Scientist: The target is a cupin type-2 domain-containing protein from Actinomycetes; cupins are named for their small barrel fold. The chain studied, possibly one domain of a longer protein, is: MTWTAMSTVEGLSLIGGQGRFRTLATAEGGLAYEIHYPAGVASPVHSHDHDSIVYLISGSLRGTLDGADVTLEAGGTIVHPRGVPHSVEAIVDSQWVEFKTPLPARPPIAE
The starting antibody Fv, HC and then LC, is: VH: EVQLVESGGGLVQPGGSLRLSCAASEITISNAYMRWVRQAPGKGLEWVSDIWVGDVIIYADSVKGRFSISRDNSKNTMYLQMSDLRAEDTAVYYCARVRGGGEYYMDVWGQGTTVTVSS VL: DIQMTQSPASLSASVGDRVTISCQASQDIGNDVNWYQHKPGRAPKLLIFDAKNLHTGVPSRFSGSGSGTHFTLTISSLQPEDIATYYCLQDKKYPITFGGGTKVEIK

The predicted pose of the binder on its target:
């Protein structure tokens, strides 16, 4: 599986550098990405028309969800519901699986 | 300059198969969001399929299960494998590059390749 | 699915005339409309993206306007090289859909 550089999320530039991603699976009801952010890389506050379910494989994330501060440790799960503003920052090098459902109407992440 | 060249069109019997090619220059096909669009004789343009950066693939319902999109990075070429072809698949097929990050549009198109499905 | 209804289906105008083509979306699509020019035997060509932005190299006589559900493409002074079929396209949701086209001819 080949990693692709990640510079944007929902058309917005990442903060603090680039991440990387790869597509794990695509199905009728959605898709799964694997995402890696080096320490200090962040998604700015954004929202989207699909749900995202995050399972953190390694590292530690912090961010906001509907304006409230949240954190996520390895082995943990968080949901970013459709229409709800959220942000994500890697406290340390972090790697996670992200399920998106329904299938996004446009590419949600890109180089 | 960025160029796309389709090839592989031809005459095929109903139920047959055909593979179209879209060769790219001045862009790396594996890093591009690409699209197939077709036009049946006397009809308008119709979307067929998309492949995103990261190889997420979306098909129009009319071709799902029969058409398969792929890339060969060593040849910088995208393919459309068409199977179980039907008369309504008769069209000129165009490949296009999709640009944008929040606004999406097809800024480069090929000249098209013609597929005729006839008994 | 989002239907794009384009009108007129065809028109005939003189060189120098102002031409307006309209496109109606079946639901609110914000500004996610693109306009393409297609001449027989040629590749389609992008004119306008995101409802109103002129693509690089497109003559300034072309312009786009609208938002939500109603969009227009205007040619301020029709030229002989503008004989073509024009299509709107929504790129907001799958399936990606085109309008039925407007064939423009010189009378």
Where on the target does it sit?

Colleague: On a patch made of strand residues T4, F21, T23, T26, L31 and Y33, plus loop residues G11, D49, L103 to P108, A110 and E111. The loop stretch is rich in proline and carries one positive charge, R106, while D49 and E111 are negative. Each chain is numbered straight through, and any residue I name without HC or LC belongs to the target. Everything here, structures and binding effects alike, is computed; nothing has been measured.

Scientist: Start with CDR-H1. What does HC Y33I do, trading an aromatic ring for a smaller aliphatic chain?

Colleague: The swap is predicted to strongly destabilize the complex, so the start remains the incumbent. HC Y33 rests against target P107. With isoleucine, the model finds no placement it trusts, so there are no new contacts to compare and the cause stays open.

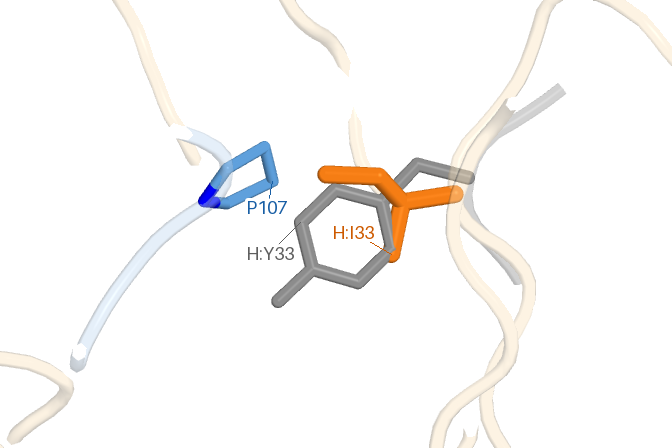
HC Y33I laid onto the earlier design's pose, with target residue P107; the old side chain is gray, the new one orange and the target blue. Here and below, any dashes link polar atoms that lie close in one sampled model; the text counts only contacts that most of the models share.

Scientist: Next, a candidate with two swaps, HC W52R in CDR-H2 and LC D91Q in CDR-L3.

Colleague: HC W52R/LC D91Q is also predicted to be strongly destabilizing, and is dropped. HC W52 spreads over P104, R106, P107 and P108, and the backbone of LC D91 hydrogen-bonds to R106. No reliable pose replaces these contacts. Putting a positive arginine near R106 may hurt, but the pair can't be separated.

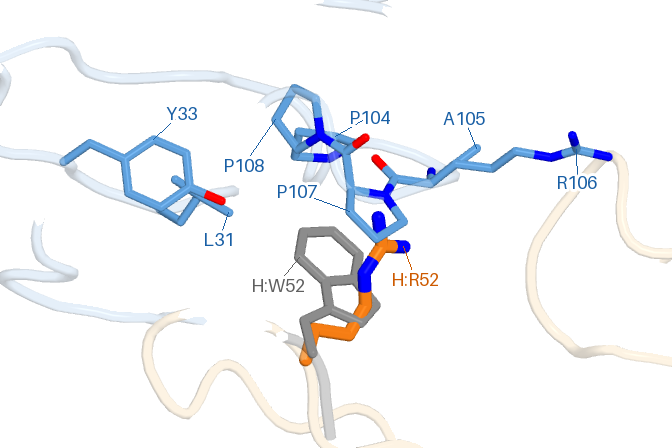
HC W52R laid onto the earlier design's pose, with target residues L31, Y33, P104, A105, R106, P107 and P108.

Scientist: And HC G54L in CDR-H2 together with LC Y94I in CDR-L3?

Colleague: HC G54L/LC Y94I is predicted to leave stability about where it was, so the incumbent stays. The backbone of HC G54 gives up its hydrogen bond to T23, while the new leucine reaches T4 and F21. LC I94 keeps A105 and adds L103 and P104. LC K92 gains a salt bridge with D49, but the LC D91 backbone bond to R106 goes. Gains and losses plausibly offset each other.

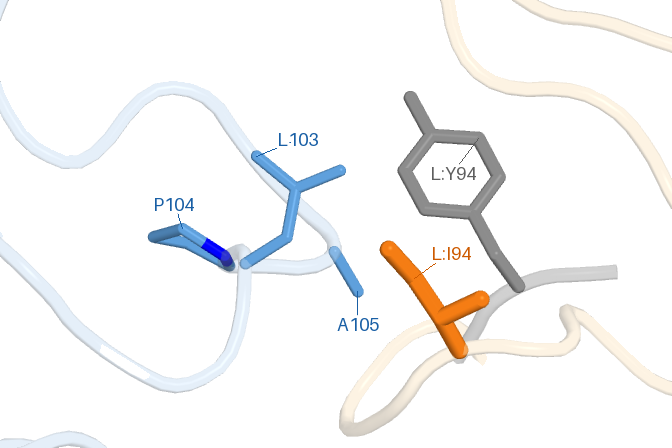
LC Y94I beside target residues L103, P104 and A105.

Scientist: Now HC I57L in CDR-H2 with HC Y104W in CDR-H3.

Colleague: This candidate, HC I57L/Y104W, is predicted to stabilize the complex and becomes the incumbent, with both swaps carried forward. HC residue 57 has no steady target contact before or after. HC W104 still packs against R106 and P107, though the tyrosine's hydrogen bond to the P107 backbone is lost. The whole pose shifts: LC D50 now forms a salt bridge with R106, LC D91 packs against it, and LC K92 pairs with D49. In exchange, HC W52 leaves R106 and HC V56 leaves L31. The added opposite-charge pairs may account for the gain, but neither swap was tested alone.

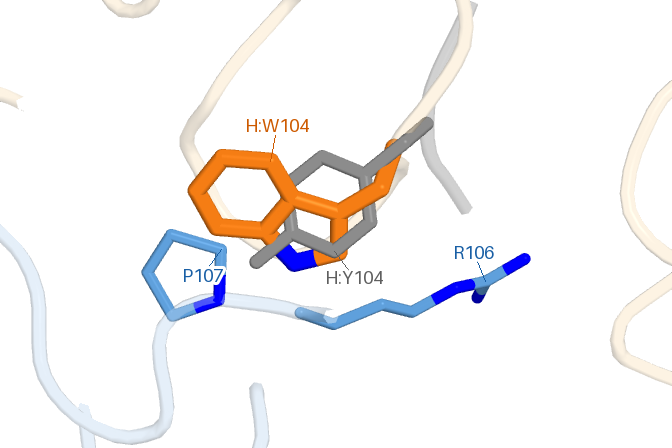
HC Y104W beside target residues R106 and P107.

Scientist: On that background, what about HC Y33I again, joined by HC V53T in CDR-H2 and LC Y94N in CDR-L3?

Colleague: With HC Y33I/V53T/LC Y94N, predicted stability hardly moves, and the incumbent is kept. HC I33 still packs on P107. HC V53 only grazes T4 and T23; the threonine grazes F21, I109, A110 and E111 instead. LC N94 holds L103 and A105 but lets go of P104. HC W52 regains R106 as LC D91 stops packing there, so the changes may roughly cancel.

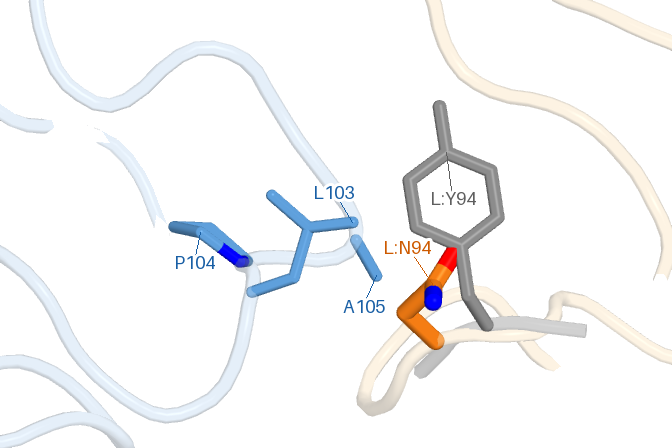
LC Y94N beside target residues L103, P104 and A105.

Scientist: Staying at that CDR-H1 position, how does HC Y33R fare by itself?

Colleague: It is predicted to destabilize the complex severely, and is set aside. The tyrosine's packing on P107 gives way to no dependable pose. Arginine brings a positive charge close to the target's own R106, and repulsion is a reasonable inference.

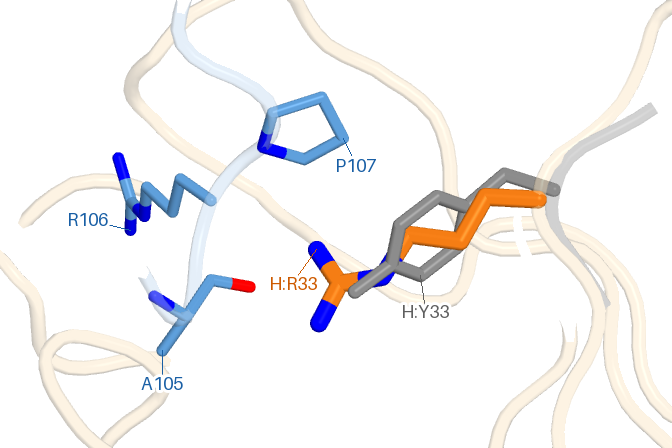
HC Y33R laid onto the earlier design's pose, with target residues A105, R106 and P107.

Scientist: Then three swaps at once: HC V56A in CDR-H2, with LC D91E and LC Y94W in CDR-L3.

Colleague: HC V56A/LC D91E/Y94W is predicted to destabilize strongly, so nothing is carried over. In the incumbent, HC V56 lightly touches T23, T26 and L103, LC D91 makes a salt bridge with R106, and LC Y94 packs on L103, P104 and A105. The model can't place the variant with confidence. Alanine is smaller and tryptophan bulkier than what they replace, but which swap does the damage is unknown.

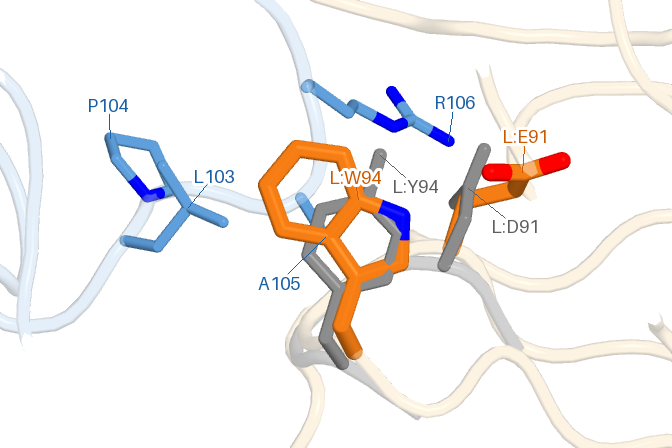
LC D91E and LC Y94W laid onto the earlier design's pose, with target residues L103, P104, A105 and R106.

Scientist: What about CDR-L1, with LC D32Y and LC V33L?

Colleague: LC D32Y/V33L is predicted to be neutral, and the incumbent stands. LC D32 packs on R106 and forms a salt bridge with it; the tyrosine keeps the packing but cannot keep the salt bridge. LC residue 33 just grazes R106 either way. Perhaps the aromatic ring makes up for the missing charge.

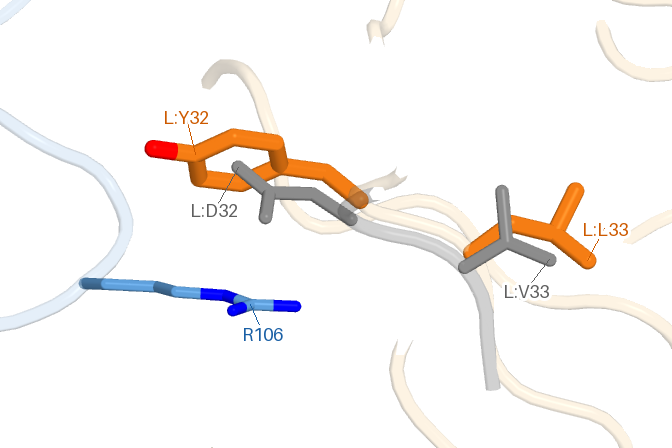
LC D32Y and LC V33L beside target residue R106.

Scientist: Back to CDR-H2 for a subtle one, HC I58L, which only rearranges an aliphatic side chain.

Colleague: Subtle or not, it is predicted to destabilize the complex, and is rejected. Isoleucine and leucine both pack on L103. Elsewhere, HC W52 gains R106, while LC D32 and LC D91 no longer pack on it. That weaker light-chain hold on R106 may be the cost.

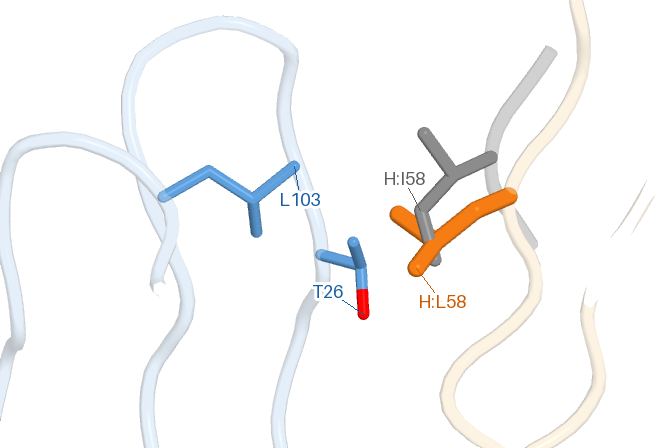
HC I58L beside target residues T26 and L103.

Scientist: And HC G54T in CDR-H2 with LC D32E in CDR-L1?

Colleague: HC G54T/LC D32E is predicted to be strongly destabilizing, so the incumbent is unchanged. HC G54 barely meets T23, whereas the threonine packs on F21. LC E32 reproduces the aspartate's packing and salt bridge with R106. HC W52 loses P104, which may contribute, though the contacts hardly explain so large a drop, and the swaps aren't isolated.

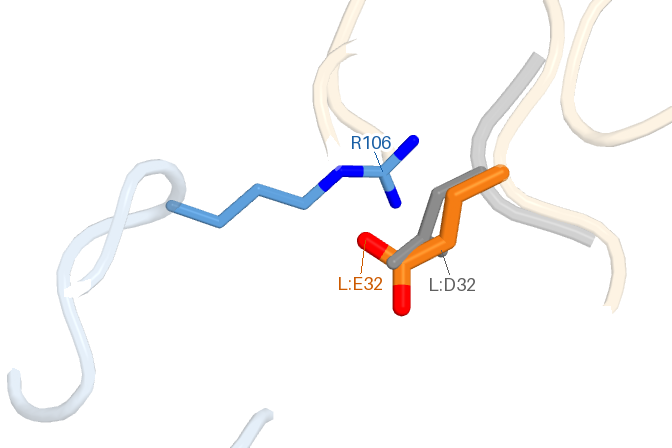
LC D32E beside target residue R106.

Scientist: Does LC K93G, in CDR-L3, matter?

Colleague: Yes: it is predicted to destabilize the complex, and is not kept. The puzzle is that residue 93 only brushes A105 both before and after, and HC W52 even picks up R106. The contacts don't explain the loss.

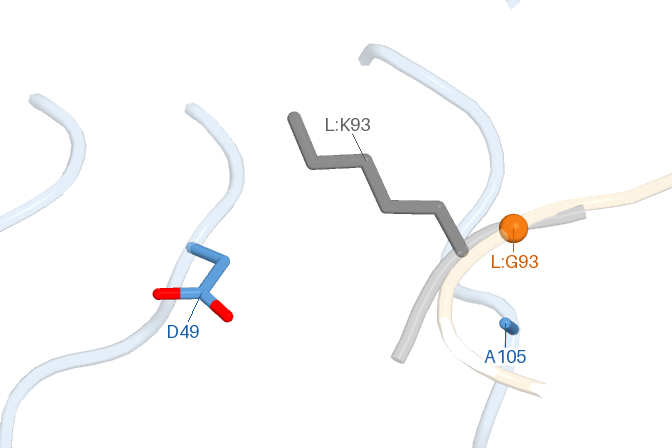
LC K93G beside target residues D49 and A105.

Scientist: Consider two positions away from the target, HC A32S in CDR-H1 and HC V98I in CDR-H3.

Colleague: HC A32S/V98I is predicted to make no real difference, so the incumbent holds. Neither residue has a steady target contact before or after. HC W52 gains packing on R106, with no evident benefit.

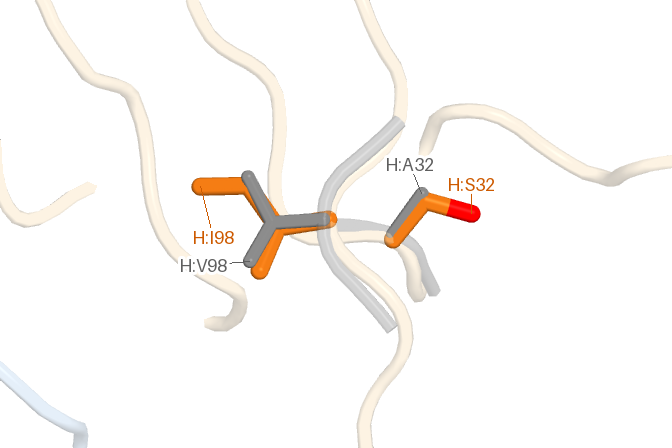
HC A32S and HC V98I, with no target residue close enough to be drawn.

Scientist: Now HC W52L in CDR-H2, HC W104D in CDR-H3 and LC N34W in CDR-L1, all in one candidate.

Colleague: HC W52L/W104D/LC N34W is predicted to destabilize the complex heavily, and is discarded. HC W52 covers L31, P104, P107 and P108; HC W104 packs on R106 and P107; LC N34 only skims R106. No trustworthy pose emerges for the variant. Losing two large aromatic surfaces could be the reason, but the three swaps remain entangled.

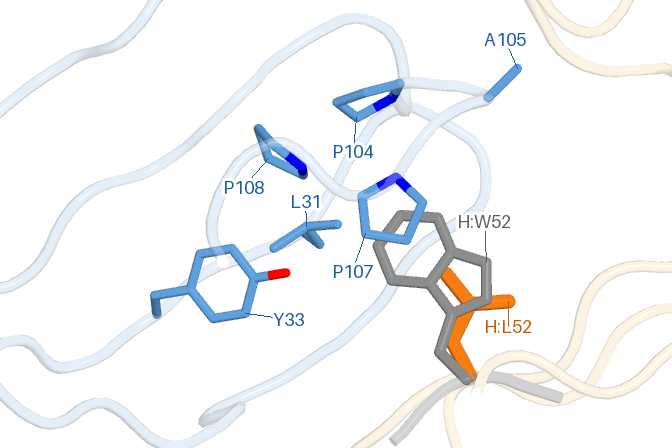
HC W52L laid onto the earlier design's pose, with target residues L31, Y33, P104, A105, P107 and P108.

Scientist: Return to HC residue 58, this time as HC I58M.

Colleague: Predicted stability is essentially unchanged, and the incumbent stays. Methionine packs on L103 as isoleucine does, HC V56 joins it there, and HC W52 reaches R106. Unlike the leucine variant, this one shows no loss of light-chain packing on R106, which may be why it is tolerated.

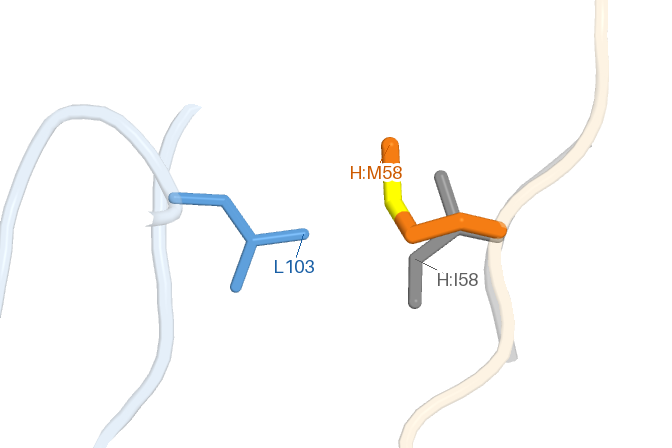
HC I58M beside target residue L103.

Scientist: Next, HC V53E and HC L57I in CDR-H2, plus LC D32E in CDR-L1. The second restores the starting residue.

Colleague: HC V53E/L57I/LC D32E is predicted to stabilize the complex, so it is the new incumbent and all three swaps go forward. HC V53 merely grazes T4 and T23, but the glutamate packs on A110 and its side chain hydrogen-bonds to the E111 backbone. HC I57 only brushes T26, and LC E32 keeps the salt bridge with R106. HC W52 gains R106 and HC V56 gains L31, while LC D50 loses its salt bridge, LC D91 its packing on R106, and LC Y94 its packing on L103. The new polar contact at HC E53 is a likely contributor, not a proven one.

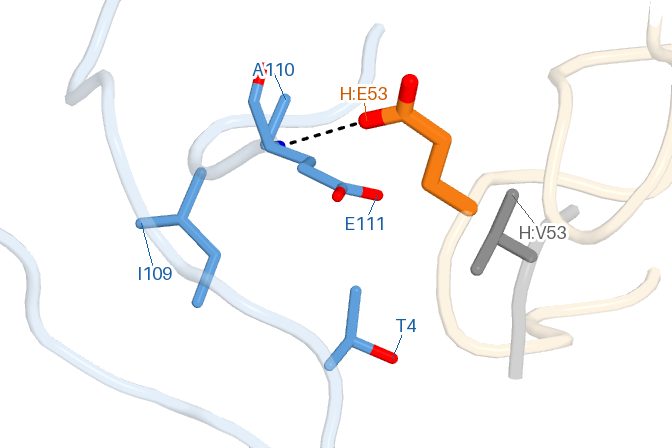
HC V53E beside target residues T4, I109, A110 and E111.

Scientist: With that as the base, try HC W104D alone.

Colleague: It is predicted to be neutral, so HC W104 remains. The tryptophan packs on R106 and P107. Aspartate loses P107 but adds a salt bridge to its packing on R106, so charge may compensate for lost aromatic surface.

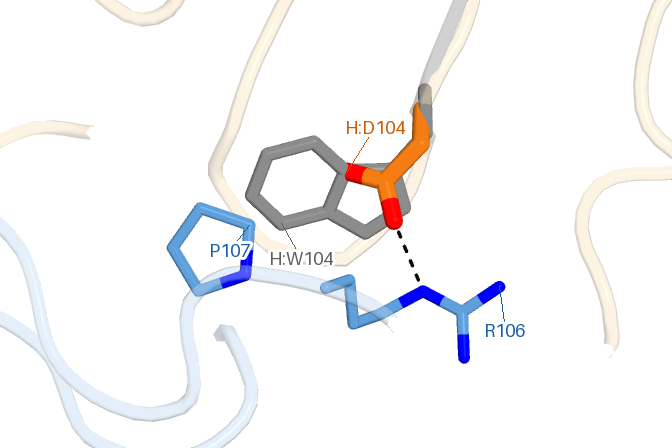
HC W104D beside target residues R106 and P107.

Scientist: And HC Y33D, giving CDR-H1 a negative charge?

Colleague: This swap is predicted to stabilize the complex, and HC D33 enters the incumbent. Oddly, direct contact shrinks: the tyrosine packs on P107, the aspartate barely meets it. HC E53 moves its packing from A110 to T4. A negative charge in the neighborhood of R106 may help, although no salt bridge between them appears.

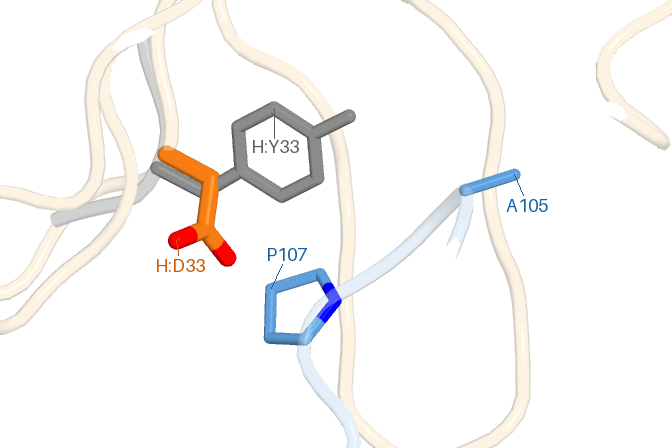
HC Y33D beside target residues A105 and P107.

Scientist: So which design comes out on top?

Colleague: This one, which differs from the start by HC Y33D, HC V53E, HC Y104W and LC D32E, and is predicted to bind far more strongly. HC and then LC: VH: EVQLVESGGGLVQPGGSLRLSCAASEITISNADMRWVRQAPGKGLEWVSDIWEGDVIIYADSVKGRFSISRDNSKNTMYLQMSDLRAEDTAVYYCARVRGGGEWYMDVWGQGTTVTVSS VL: DIQMTQSPASLSASVGDRVTISCQASQDIGNEVNWYQHKPGRAPKLLIFDAKNLHTGVPSRFSGSGSGTHFTLTISSLQPEDIATYYCLQDKKYPITFGGGTKVEIK

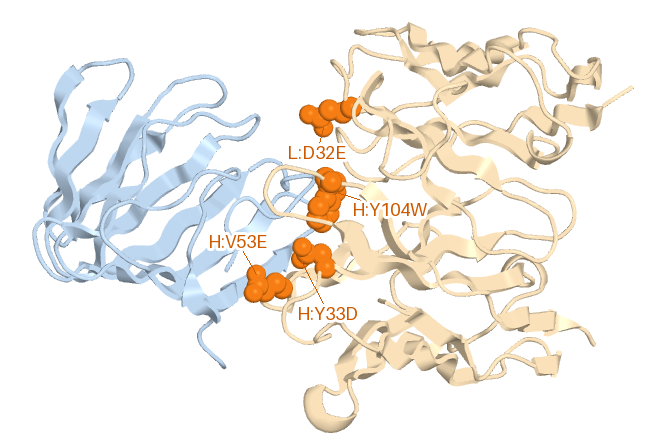
The whole final complex, with the target pale blue, the binder pale orange and the side chains that differ from the start as orange spheres.

Scientist: What does this target want from a binder, then?

Colleague: The predictions favor broad aromatic cover over the proline-rich loop and negative charge around R106. HC W52 carries much of the first, spanning L31 and P104 to P108 except A105; both candidates that replace it fail, though always alongside other swaps. HC W104 packs on R106 and P107, but aspartate does about as well there.

For charge, LC E32 and LC D91 both make salt bridges with R106 in the final model. Residue 32 is forgiving, since tyrosine is neutral in a pair. Changes to LC D91 appear only in failing combinations, so keeping it is the cautious choice. At HC residue 33, aspartate is favored and arginine strongly disfavored; isoleucine fails in the start but is tolerated later, in company. LC K92 offers the opposite charge to D49.

Along the strands, HC V56 and HC I58 supply small greasy contacts. Residue 58 accepts methionine but not leucine. HC G54 offers a backbone hydrogen bond to T23, and threonine there is suspect, though untested alone. HC E53 can bond to the E111 backbone, but its negative charge also lies near that of E111, so the position may leave room for improvement.

At LC residue 94, contact with L103 and A105 seems to matter more than one exact side chain: isoleucine and asparagine pass in combinations, while tryptophan appears only in a failing one. LC K93 is best left alone, even though its contacts don't say why. Above all, avoid adding positive charge beside R106 or giving up HC W52.